# Fitting an antibody to a VbhA antitoxin domain

How can a binder grip a surface where greasy side chains lie right beside charged ones? It has to cover the nonpolar patches without stranding a lysine or glutamate away from both water and a partner. That was the problem posed by this largely helical site on an antitoxin VbhA domain-containing protein from Paenibacillus.

Target sequence: MAVKKTLKTEARSISAPRYALDELETHAKELFEVRAEVLAGAMYGADGELFTVTEVKERIQQFMKAKVD

Starting antibody Fv: VH: EVQLVESGGGLVKPGGSLRLSCAASGFTLSDFEMHWVRQAPGKGLEWVSSISGSQGSTYYADSVKGRFTISRDNSGNSLFLQMNSLRVEDTAVYYCARQEFLINPSGAVILFDNWGQGTLVTVSS VL: QSVLTQTPSASGTPGQRVTISCSGSRSIISRLSIYWFQQFPGAAPQLLIYRDSNRPSGVPARFSGSKSDTSASLAISGLRSEDEAHYYCAAYRLSSSSWVFGGGTKVTVL

Computed backbone of the complex, before any changes:
Amino acid sequence: MAVKKTLKTEARSISAPRYALDELETHAKELFEVRAEVLAGAMYGADGELFTVTEVKERIQQFMKAKVD
Amino acid sequence: EVQLVESGGGLVKPGGSLRLSCAASGFTLSDFEMHWVRQAPGKGLEWVSSISGSQGSTYYADSVKGRFTISRDNSGNSLFLQMNSLRVEDTAVYYCARQEFLINPSGAVILFDNWGQGTLVTVSS
Amino acid sequence: QSVLTQTPSASGTPGQRVTISCSGSRSIISRLSIYWFQQFPGAAPQLLIYRDSNRPSGVPARFSGSKSDTSASLAISGLRSEDEAHYYCAAYRLSSSSWVFGGGTKVTVL
């Protein structure tokens, strides 16, 4: 019981939190300054179920560059 | 404990080069967007450069494009700023800083609250 | 000139209310969240206000942020000598992964 708490809080680097796409889409304007449909397009075919905000931000930026080209 | 420690500042002549380092502890640097922000003596804050916390995309202020390069070493948990073709107006304290993106019940949040102590770069003849 | 414009200085006596303004275009002030940083001499900036009006843990309630279409404000109520510092407004541009800072306001406690 106590071992899980002690090891987790003292031994590890803080990592970025991960979110499901539906949660990220709910906040698409706030997080990424895009409509949810742009987020959905940028994340089409992405591997995995949980993502950091930074991972999604980068995919959106790449997606928006590709649309211009 | 999240810590950022800059080093590598010093005196350099115009046209010279200098490489700044930022050692990170208490977090995985490559998970976060990292920034360099500078402040000339007696002046305000000026954003310099950032590197994304995923694929490592890089961004630069117009005043430093083509002269400065931001990079990171994930195994060493460190951020760098290579400064070439230095000018007198590049004289400043250089801070590295961590940006965090969160979702909480009240909405999405961008935090920019973890800064190092800074390192002084002086460009002078 | 800075994209976010602050007056260079403000002053007050202990106990007074001091207000710092940050002006900019509607495309920044209305569309982006405004942040405020406090900087003491010889130290790094510290986050004071995020998302227009929110205080991080440990920031006293006498600091409050607000904004309108083209202006953001930081108010310091019950001014104390320890509030003497520089204050910067800022905004984050997501498209270029960059920060924009105001020119800063030095608050002097008389």
């Amino acid at each position: 019981m106590a071992v899980k708490k002690t090891l987790k809080t003292e031994a590890r680097s803080i990592s970025a939190p991960r979110y499901a796409l539906d949660e990220l889409e709910t906040h698409a304007k706030e997080l990424f300054e895009v409509r949810a449909e742009v987020l959905a397009g940028a994340m089409y075919g992405a591997d995995g179920e949980l993502f950091t905000v930074t991972e999604v931000k980068e995919r959106i930026q790449q997606f928006m560059k590709a649309k211009v080209d | 404990e999240v810590q950022l420690v800059e080093s590598g500042g010093g005196l350099v002549k115009p046209g010279g080069s200098l490489r700044l380092s930022c050692a990170a502890s208490g977090f995985t640097l490559s998970d976060f967007e990292m920034h360099w922000v500078r402040q000339a003596p007696g002046k305000g804050l000026e954003w310099v450069s950032s590197i994304s916390g995923s694929q490592g995309s890089t961004y630069y202020a117009d005043s430093v494009k083509g002269r400065f390069t931001i990079s990171r070493d994930n195994s060493g948990n460190s951020l760098f700023l290579q400064m070439n073709s230095l000018r007198v107006e590049d004289t400043a304290v250089y801070y590295c800083a961590r940006q965090e993106f969160l979702i909480n019940p009240s909405g999405a949040v961008i935090l920019f609250d973890n800064w190092g102590q800074g390192t002084l770069v002086t460009v002078s003849s | 000139q800075s994209v976010l414009t602050q007056t260079p200085s403000a002053s007050g006596t202990p106990g007074q209310r001091v207000t710092i303004s940050c002006s900019g275009s509607r495309s920044i002030i209305s569309r982006l969240s405004i942040y405020w940083f406090q900087q003491f001499p010889g130290a790094a900036p510290q986050l004071l206000i995020y998302r227009d009006s929110n205080r991080p843990s440990g920031v006293p309630a006498r600091f409050s942020g607000s904004k309108s279409d083209t202006s953001a404000s930081l108010a310091i109520s019950g001014l104390r000598s320890e509030d003497e510092a520089h204050y910067y407004c800022a905004a984050y541009r997501l498209s270029s992964s960059s920060w924009v800072f105001g020119g800063g306001t030095k608050v002097t406690v008389l």

Every structure and binding effect described here was computed, and none was measured. Heavy and light chain residues carry the prefixes H: and L:, numbered sequentially along each chain, while residues without a prefix belong to the target. Each design was compared with its parent, the best design up to that point.

At the start, CDR-H1 lay along I14, S15 and A16, CDR-H2 gathered around E58, and CDR-H3 reached the patch around Y19 and L31. CDR-L3 met F32, K57 and Q61, and H:E33 formed a salt bridge with K57.

## H:G107E/L:L94I

With H:G107E/L:L94I, computed binding stayed about level, and the parent was kept. In CDR-H3, the glutamate only brushed H27, much as the glycine had. In CDR-L3, isoleucine kept leucine's contacts with F32, K57 and Q61 and added L31 and E33. But the pose shifted and H:A108 lost its backbone hydrogen bond to E30, so gains and losses may have cancelled.

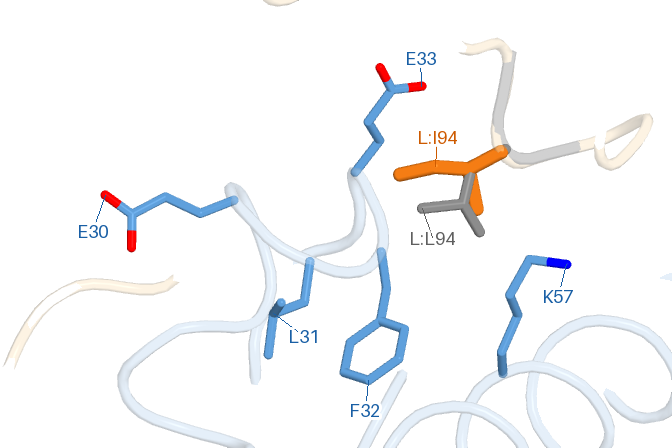
L:L94I near L31, F32, E33 and K57, with the old binder laid onto the new pose, the old side chain gray, the new one orange and target residues blue. Throughout, dashed lines are the polar contacts of just the one model drawn; the text counts only contacts that most of the models share.

## H:F32Y/L:L94D

H:F32Y/L:L94D ranked alongside the parent, which stayed. The aspartate formed a salt bridge with K57, a natural partner for an acid. In CDR-H1, however, tyrosine held only A16, where phenylalanine had also covered I14 and S15, and H:F27 left I14. Lost packing may have offset the new charge pair.

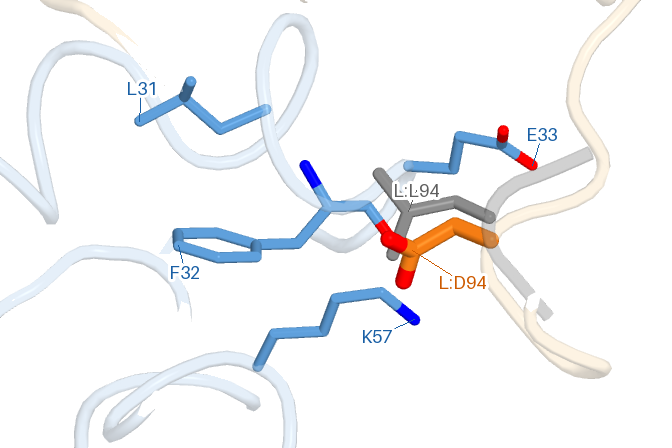
L:L94D beside L31, F32, E33 and K57.

## H:I103L/H:A108L

The modelled interaction got weaker with H:I103L/H:A108L. In the parent's CDR-H3, H:I103 nestled among Y19, E23, L24, H27 and L31, with H:A108 close by against H27, E30 and L31. The variant could not be placed reliably, so crowding by the larger residue at H:108 was only a possibility.

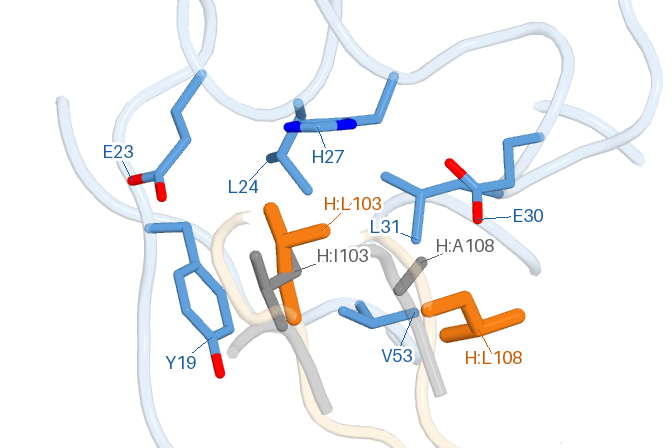
H:I103L/H:A108L with Y19, L24, H27, E30 and L31.

## H:S52H/H:S54G/H:Q55G/H:I103P

H:S52H/H:S54G/H:Q55G/H:I103P scored far below the parent and gave no trustworthy pose. The replaced CDR-H2 residues had all hydrogen-bonded to E58, and H:I103 had bonded to Y19 through its backbone. Glycine has no side chain to offer and proline has no amide hydrogen, so either region could have suffered.

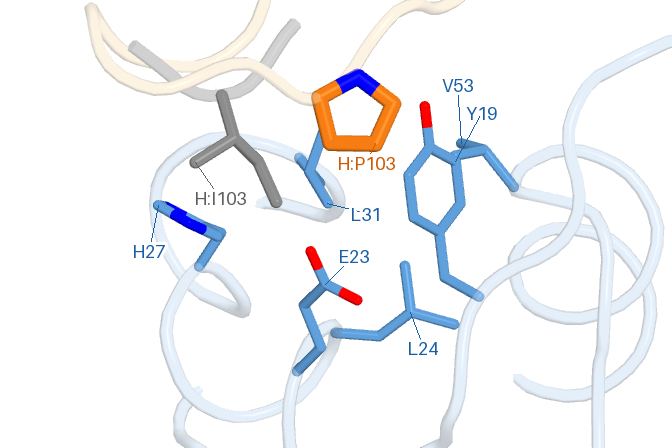
H:I103P among Y19, E23, L24, H27 and L31.

## H:F32M/H:Y59I

H:F32M/H:Y59I made little difference to computed binding and was set aside. Methionine retained only A16 from the CDR-H1 stretch, while isoleucine in CDR-H2 gave up the tyrosine's hydrogen bond to Q61. L:L94 traded its packing on K57 for L31 and E33. Apparently the lost contacts were dispensable or compensated.

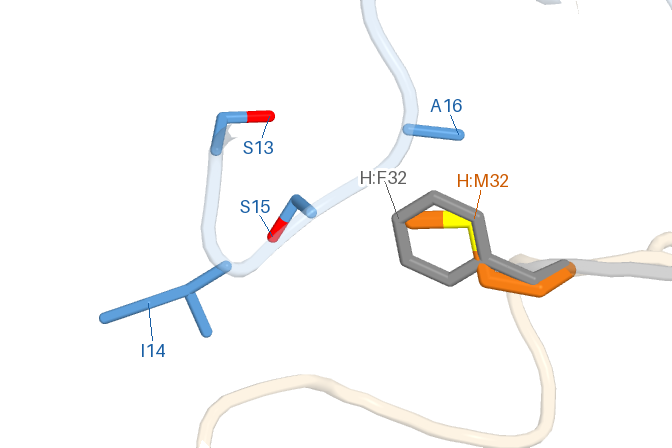
H:F32M near I14, S15 and A16, with the old binder laid onto the new pose.

## L:L94F

Computed binding went up with L:L94F, which became the parent. Phenylalanine kept leucine's packing on F32 and K57 and its backbone bond to Q61, then extended the packing to I60 and Q61. This mutation came alone, so the credit was its own. The broad ring probably covered more of the nonpolar surface, including the hydrocarbon stem of K57.

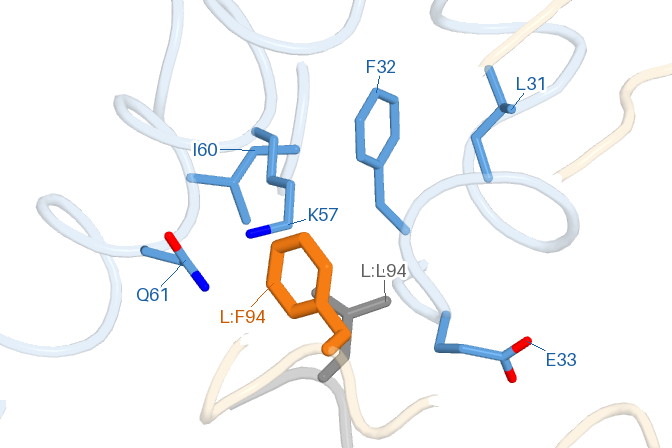
L:L94F with F32, K57, I60 and Q61.

## H:D31N/H:S57K

H:D31N/H:S57K ranked lower than this parent. In CDR-H1, H:D31 had rested on S15 and hydrogen-bonded to the A16 backbone, whereas asparagine merely grazed that stretch. The CDR-H2 lysine found no lasting partner, although the serine had been near E58. As the pose moved, H:F27 lost I14 and H:R98 lost the S13 backbone, suggesting that this edge had loosened.

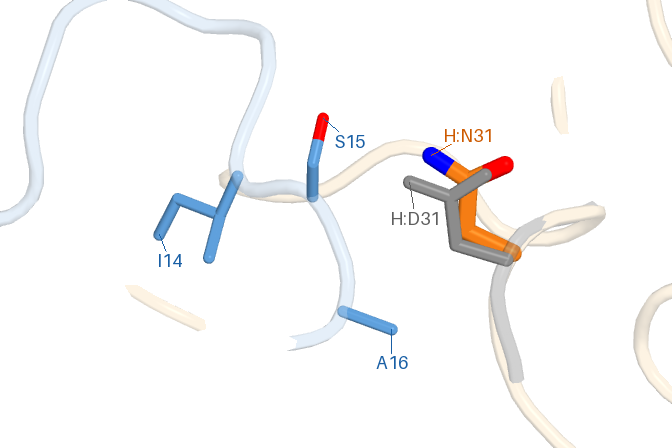
H:D31N beside I14, S15 and A16.

## H:Q55R

H:Q55R left the modelled interaction essentially unchanged and was not kept. Despite a shift in pose, arginine did what glutamine had done in CDR-H2, packing on E58 and bonding to it through the backbone. A positive charge near an acid did not guarantee a salt bridge.

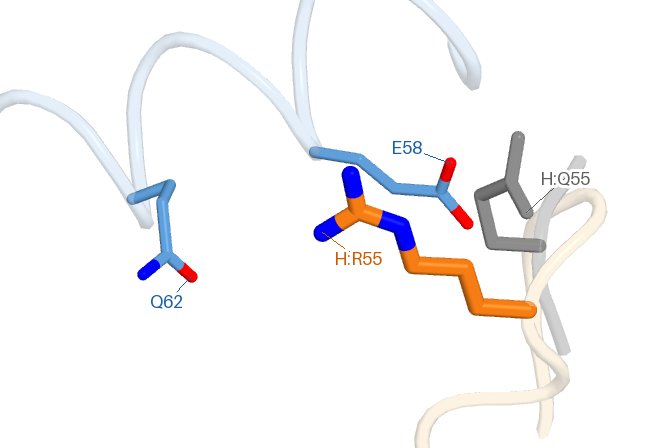
H:Q55R near E58 and Q62.

## H:Y59K/H:I103L

Computed binding went down for H:Y59K/H:I103L. Leucine reproduced the isoleucine's contacts, while lysine lost the bond to Q61. Yet that bond had disappeared without a net penalty in H:F32M/H:Y59I. The new charge or leucine's different shape might have mattered, but the contacts did not settle it.

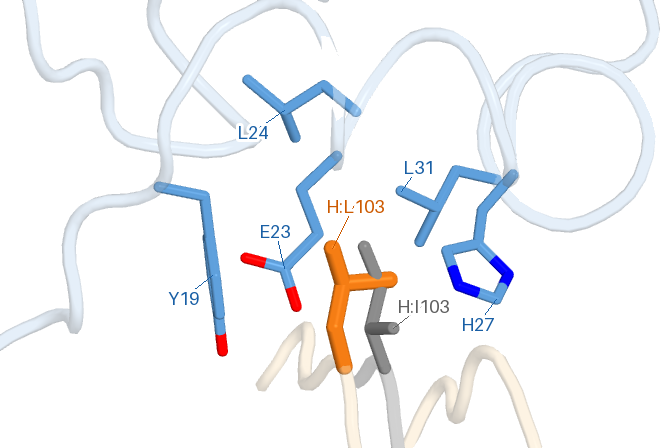
H:I103L among Y19, E23, L24, H27 and L31.

## L:L32F/L:S97D

L:L32F/L:S97D scored about even with the parent, which remained in place. The CDR-L1 phenylalanine packed on E33, which leucine had only skimmed. In CDR-L3, aspartate replaced serine's hydrogen bonds to K57 and Q61 with a salt bridge to K57, and L:Y92 lost its bond to that lysine. Even with added heavy chain contacts, this looked like an exchange of polar partners.

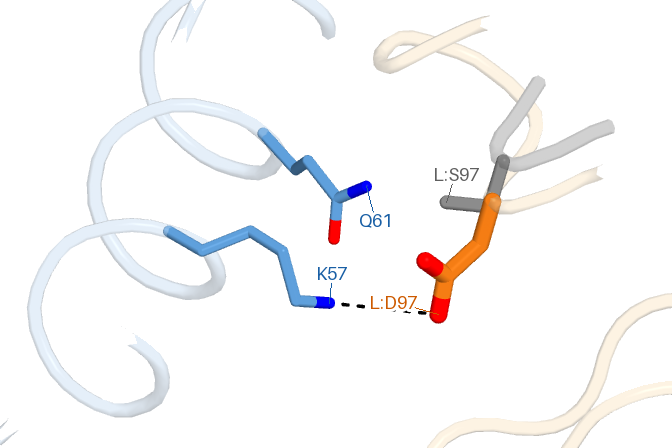
L:S97D beside K57 and Q61.

## H:D31E/H:S52P/H:G107P/L:Y92K

The modelled interaction got much weaker with H:D31E/H:S52P/H:G107P/L:Y92K, and no dependable pose emerged. These mutations altered residues that had bonded to A16, E58 and K57. The prolines could have distorted CDR-H2 and CDR-H3, and the new lysine could have repelled K57, but the causes were inseparable.

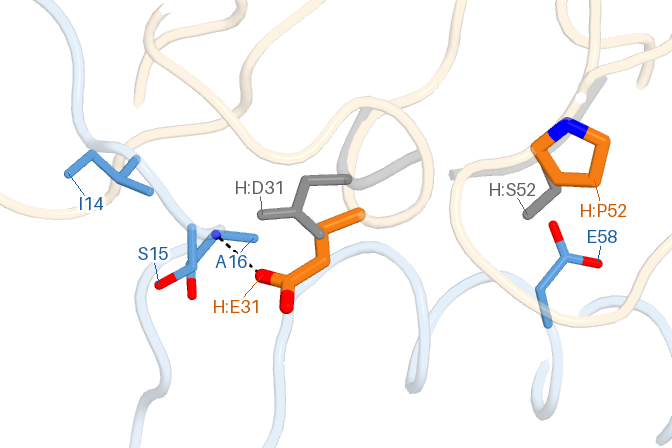
H:D31E/H:S52P with I14, S15, A16 and E58.

## H:G26S/H:I103T

H:G26S/H:I103T ranked far lower, with no convincing placement on the target. The CDR-H1 glycine had hardly touched I14, whereas H:I103 had been closely surrounded. Threonine keeps isoleucine's branching but is smaller and polar, plausibly a poor match for L24 and L31. An effect of serine on the loop's shape could not be excluded.

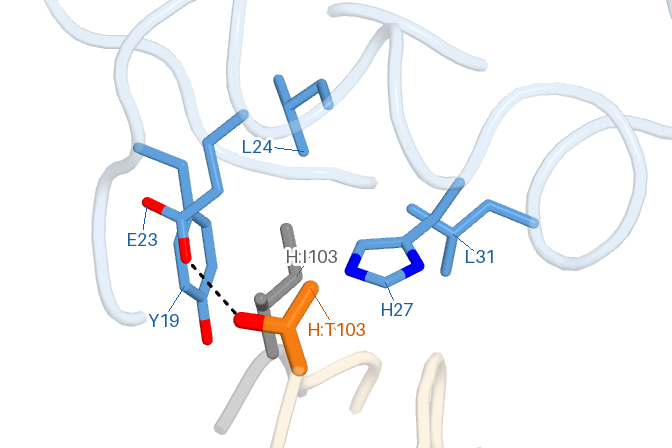
H:I103T among Y19, E23, L24, H27 and L31.

## L:L32W

Computed binding held steady with L:L32W, so the parent stood. Leucine had been at the fringe of E33, and tryptophan made no persistent contact at all. The pose shifted and L:R93 gained a salt bridge with E33, without a net benefit.

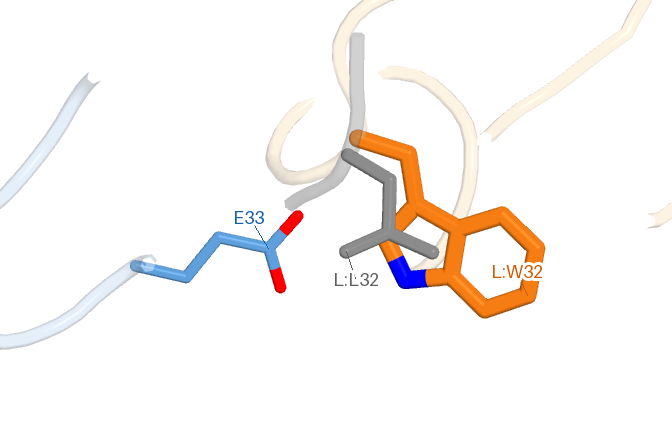
L:L32W near E33.

## H:G26T/L:N54Y

H:G26T/L:N54Y ranked about the same and was not carried forward. Threonine, like glycine, only grazed I14, and the CDR-L2 position made no steady contact before or after. Both seemed too peripheral to matter much.

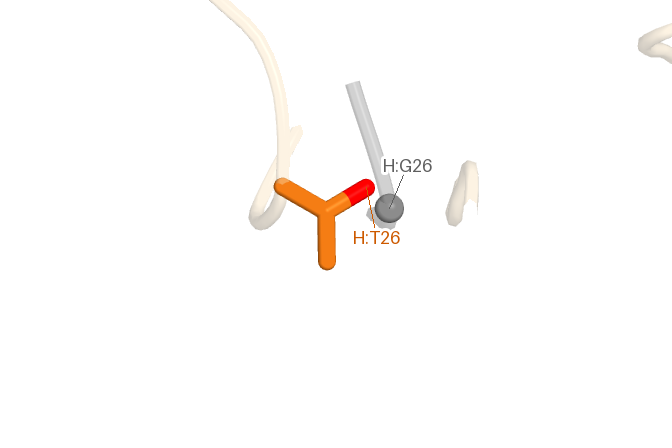
H:G26T, with no target residue close enough to be drawn.

## H:L102Y/L:Y92S

H:L102Y/L:Y92S scored above the parent and replaced it. Locally, this was surprising. The CDR-H3 tyrosine only brushed P17 and Y19, where leucine had packed on P17, and the CDR-L3 serine surrendered the old contacts with K57. But the pose shifted, taking H:I103 off L24 and letting H:S57 bond to E58 through both backbone and side chain. That reseating may have supplied the gain, though neither mutation was tested alone.

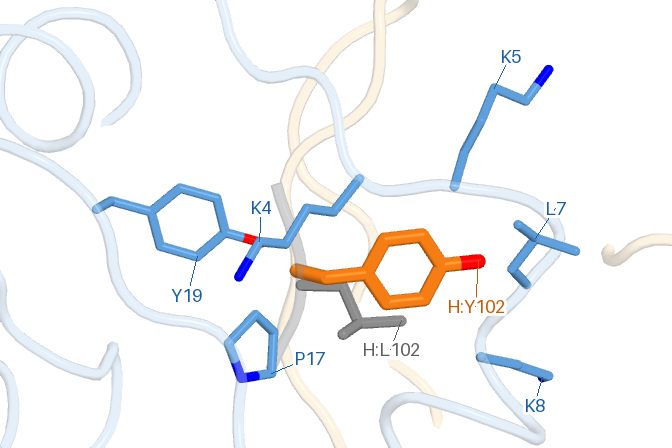
H:L102Y with K4, K5, L7, K8, P17 and Y19.

## L:L32I/L:F94L

With L:L32I/L:F94L, the modelled interaction weakened. Isoleucine lost a marginal touch on E33. Leucine at L:94 still packed on E33 and made backbone bonds, but the ring's packing on F32, K57, I60 and Q61 was gone. In the shifted pose, H:S54 and H:A108 also lost contacts. The result agreed with the earlier preference for phenylalanine over leucine.

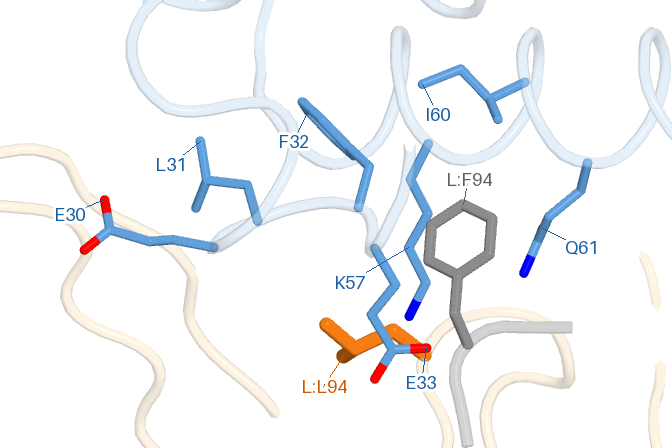
L:F94L with F32, E33, K57, I60 and Q61.

## H:E100T/H:N114D/L:S30G/L:D52N

Computed binding rose with H:E100T/H:N114D/L:S30G/L:D52N, making it the parent. H:E100 had just skirted R12, and none of the new residues, spread over CDR-H3, CDR-L1 and CDR-L2, touched the target steadily. Direct contacts did not explain the gain. Altered loop shape or a less negative overall charge might have contributed.

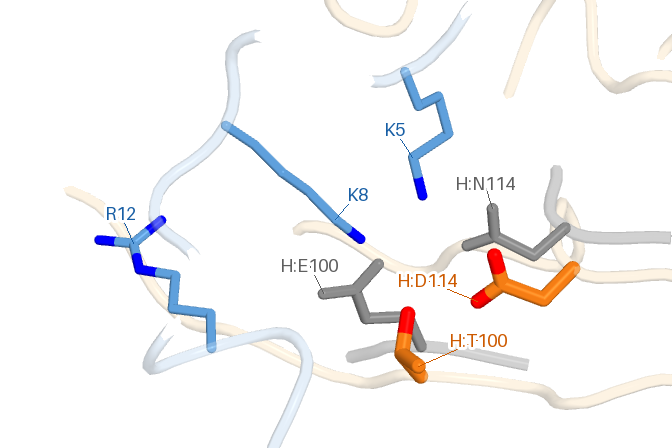
H:E100T/H:N114D with K5, K8 and R12.

## H:S52T/H:I103R/H:G107L/L:F94Y

H:S52T/H:I103R/H:G107L/L:F94Y scored far below the parent and yielded no reliable pose. It changed a hydrogen-bonding partner of E58, a glycine near H27 and E30, and both residues that covered the main nonpolar patches. Burying arginine near L24 and L31 would probably be costly, but no single mutation could be blamed.

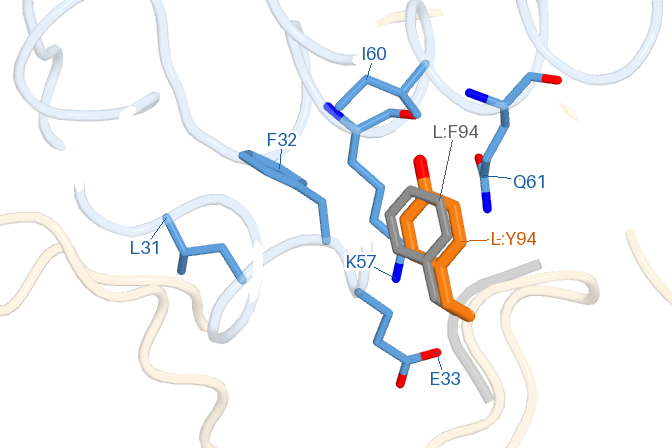
L:F94Y near F32, K57, I60 and Q61, with the variant laid onto the earlier design's pose.

## What the predictions favored

The best design combined L:L94F, H:L102Y/L:Y92S and H:E100T/H:N114D/L:S30G/L:D52N. It ranked far higher than the start, with moderate confidence in its predicted interface.

Final antibody Fv: VH: EVQLVESGGGLVKPGGSLRLSCAASGFTLSDFEMHWVRQAPGKGLEWVSSISGSQGSTYYADSVKGRFTISRDNSGNSLFLQMNSLRVEDTAVYYCARQTFYINPSGAVILFDDWGQGTLVTVSS VL: QSVLTQTPSASGTPGQRVTISCSGSRSIIGRLSIYWFQQFPGAAPQLLIYRNSNRPSGVPARFSGSKSDTSASLAISGLRSEDEAHYYCAASRFSSSSWVFGGGTKVTVL

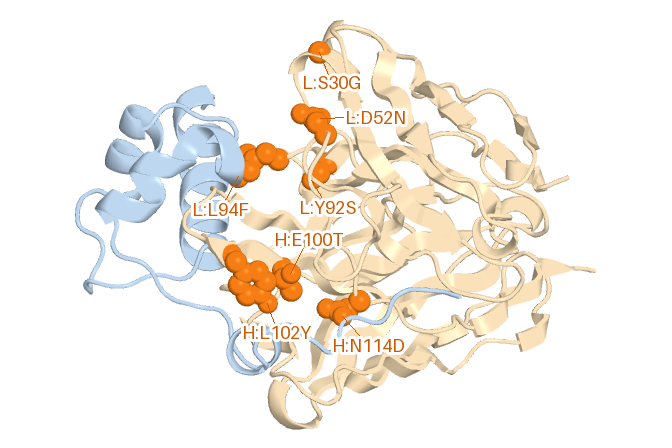
The whole final complex, with the target pale blue, the binder pale orange and side chains that differ from the start as orange spheres.

The predictions favored nonpolar side chains at two sites. Phenylalanine at L:94, against F32, K57, I60 and Q61, was the only improvement isolated to one mutation. Isoleucine at H:103 sat among Y19, L24, H27 and L31, with the small H:A108 nearby. Every design that replaced H:I103 ranked lower, though each carried other mutations.

Around these, the final model used small hydroxyl side chains at H:S52, H:S54 and H:S57 for E58, an acid at H:E33 for K57, and a base at L:R51 for E30. H:F27 and H:F32 covered I14, and H:Y102 now packed on R12 and P17 and bonded to the R12 backbone.

Extra salt bridges and bulk at the rim brought no clear predicted reward. The results argued for keeping the ring at L:94 and the serines around E58, and for avoiding prolines in the contact loops and polar or charged residues at H:103.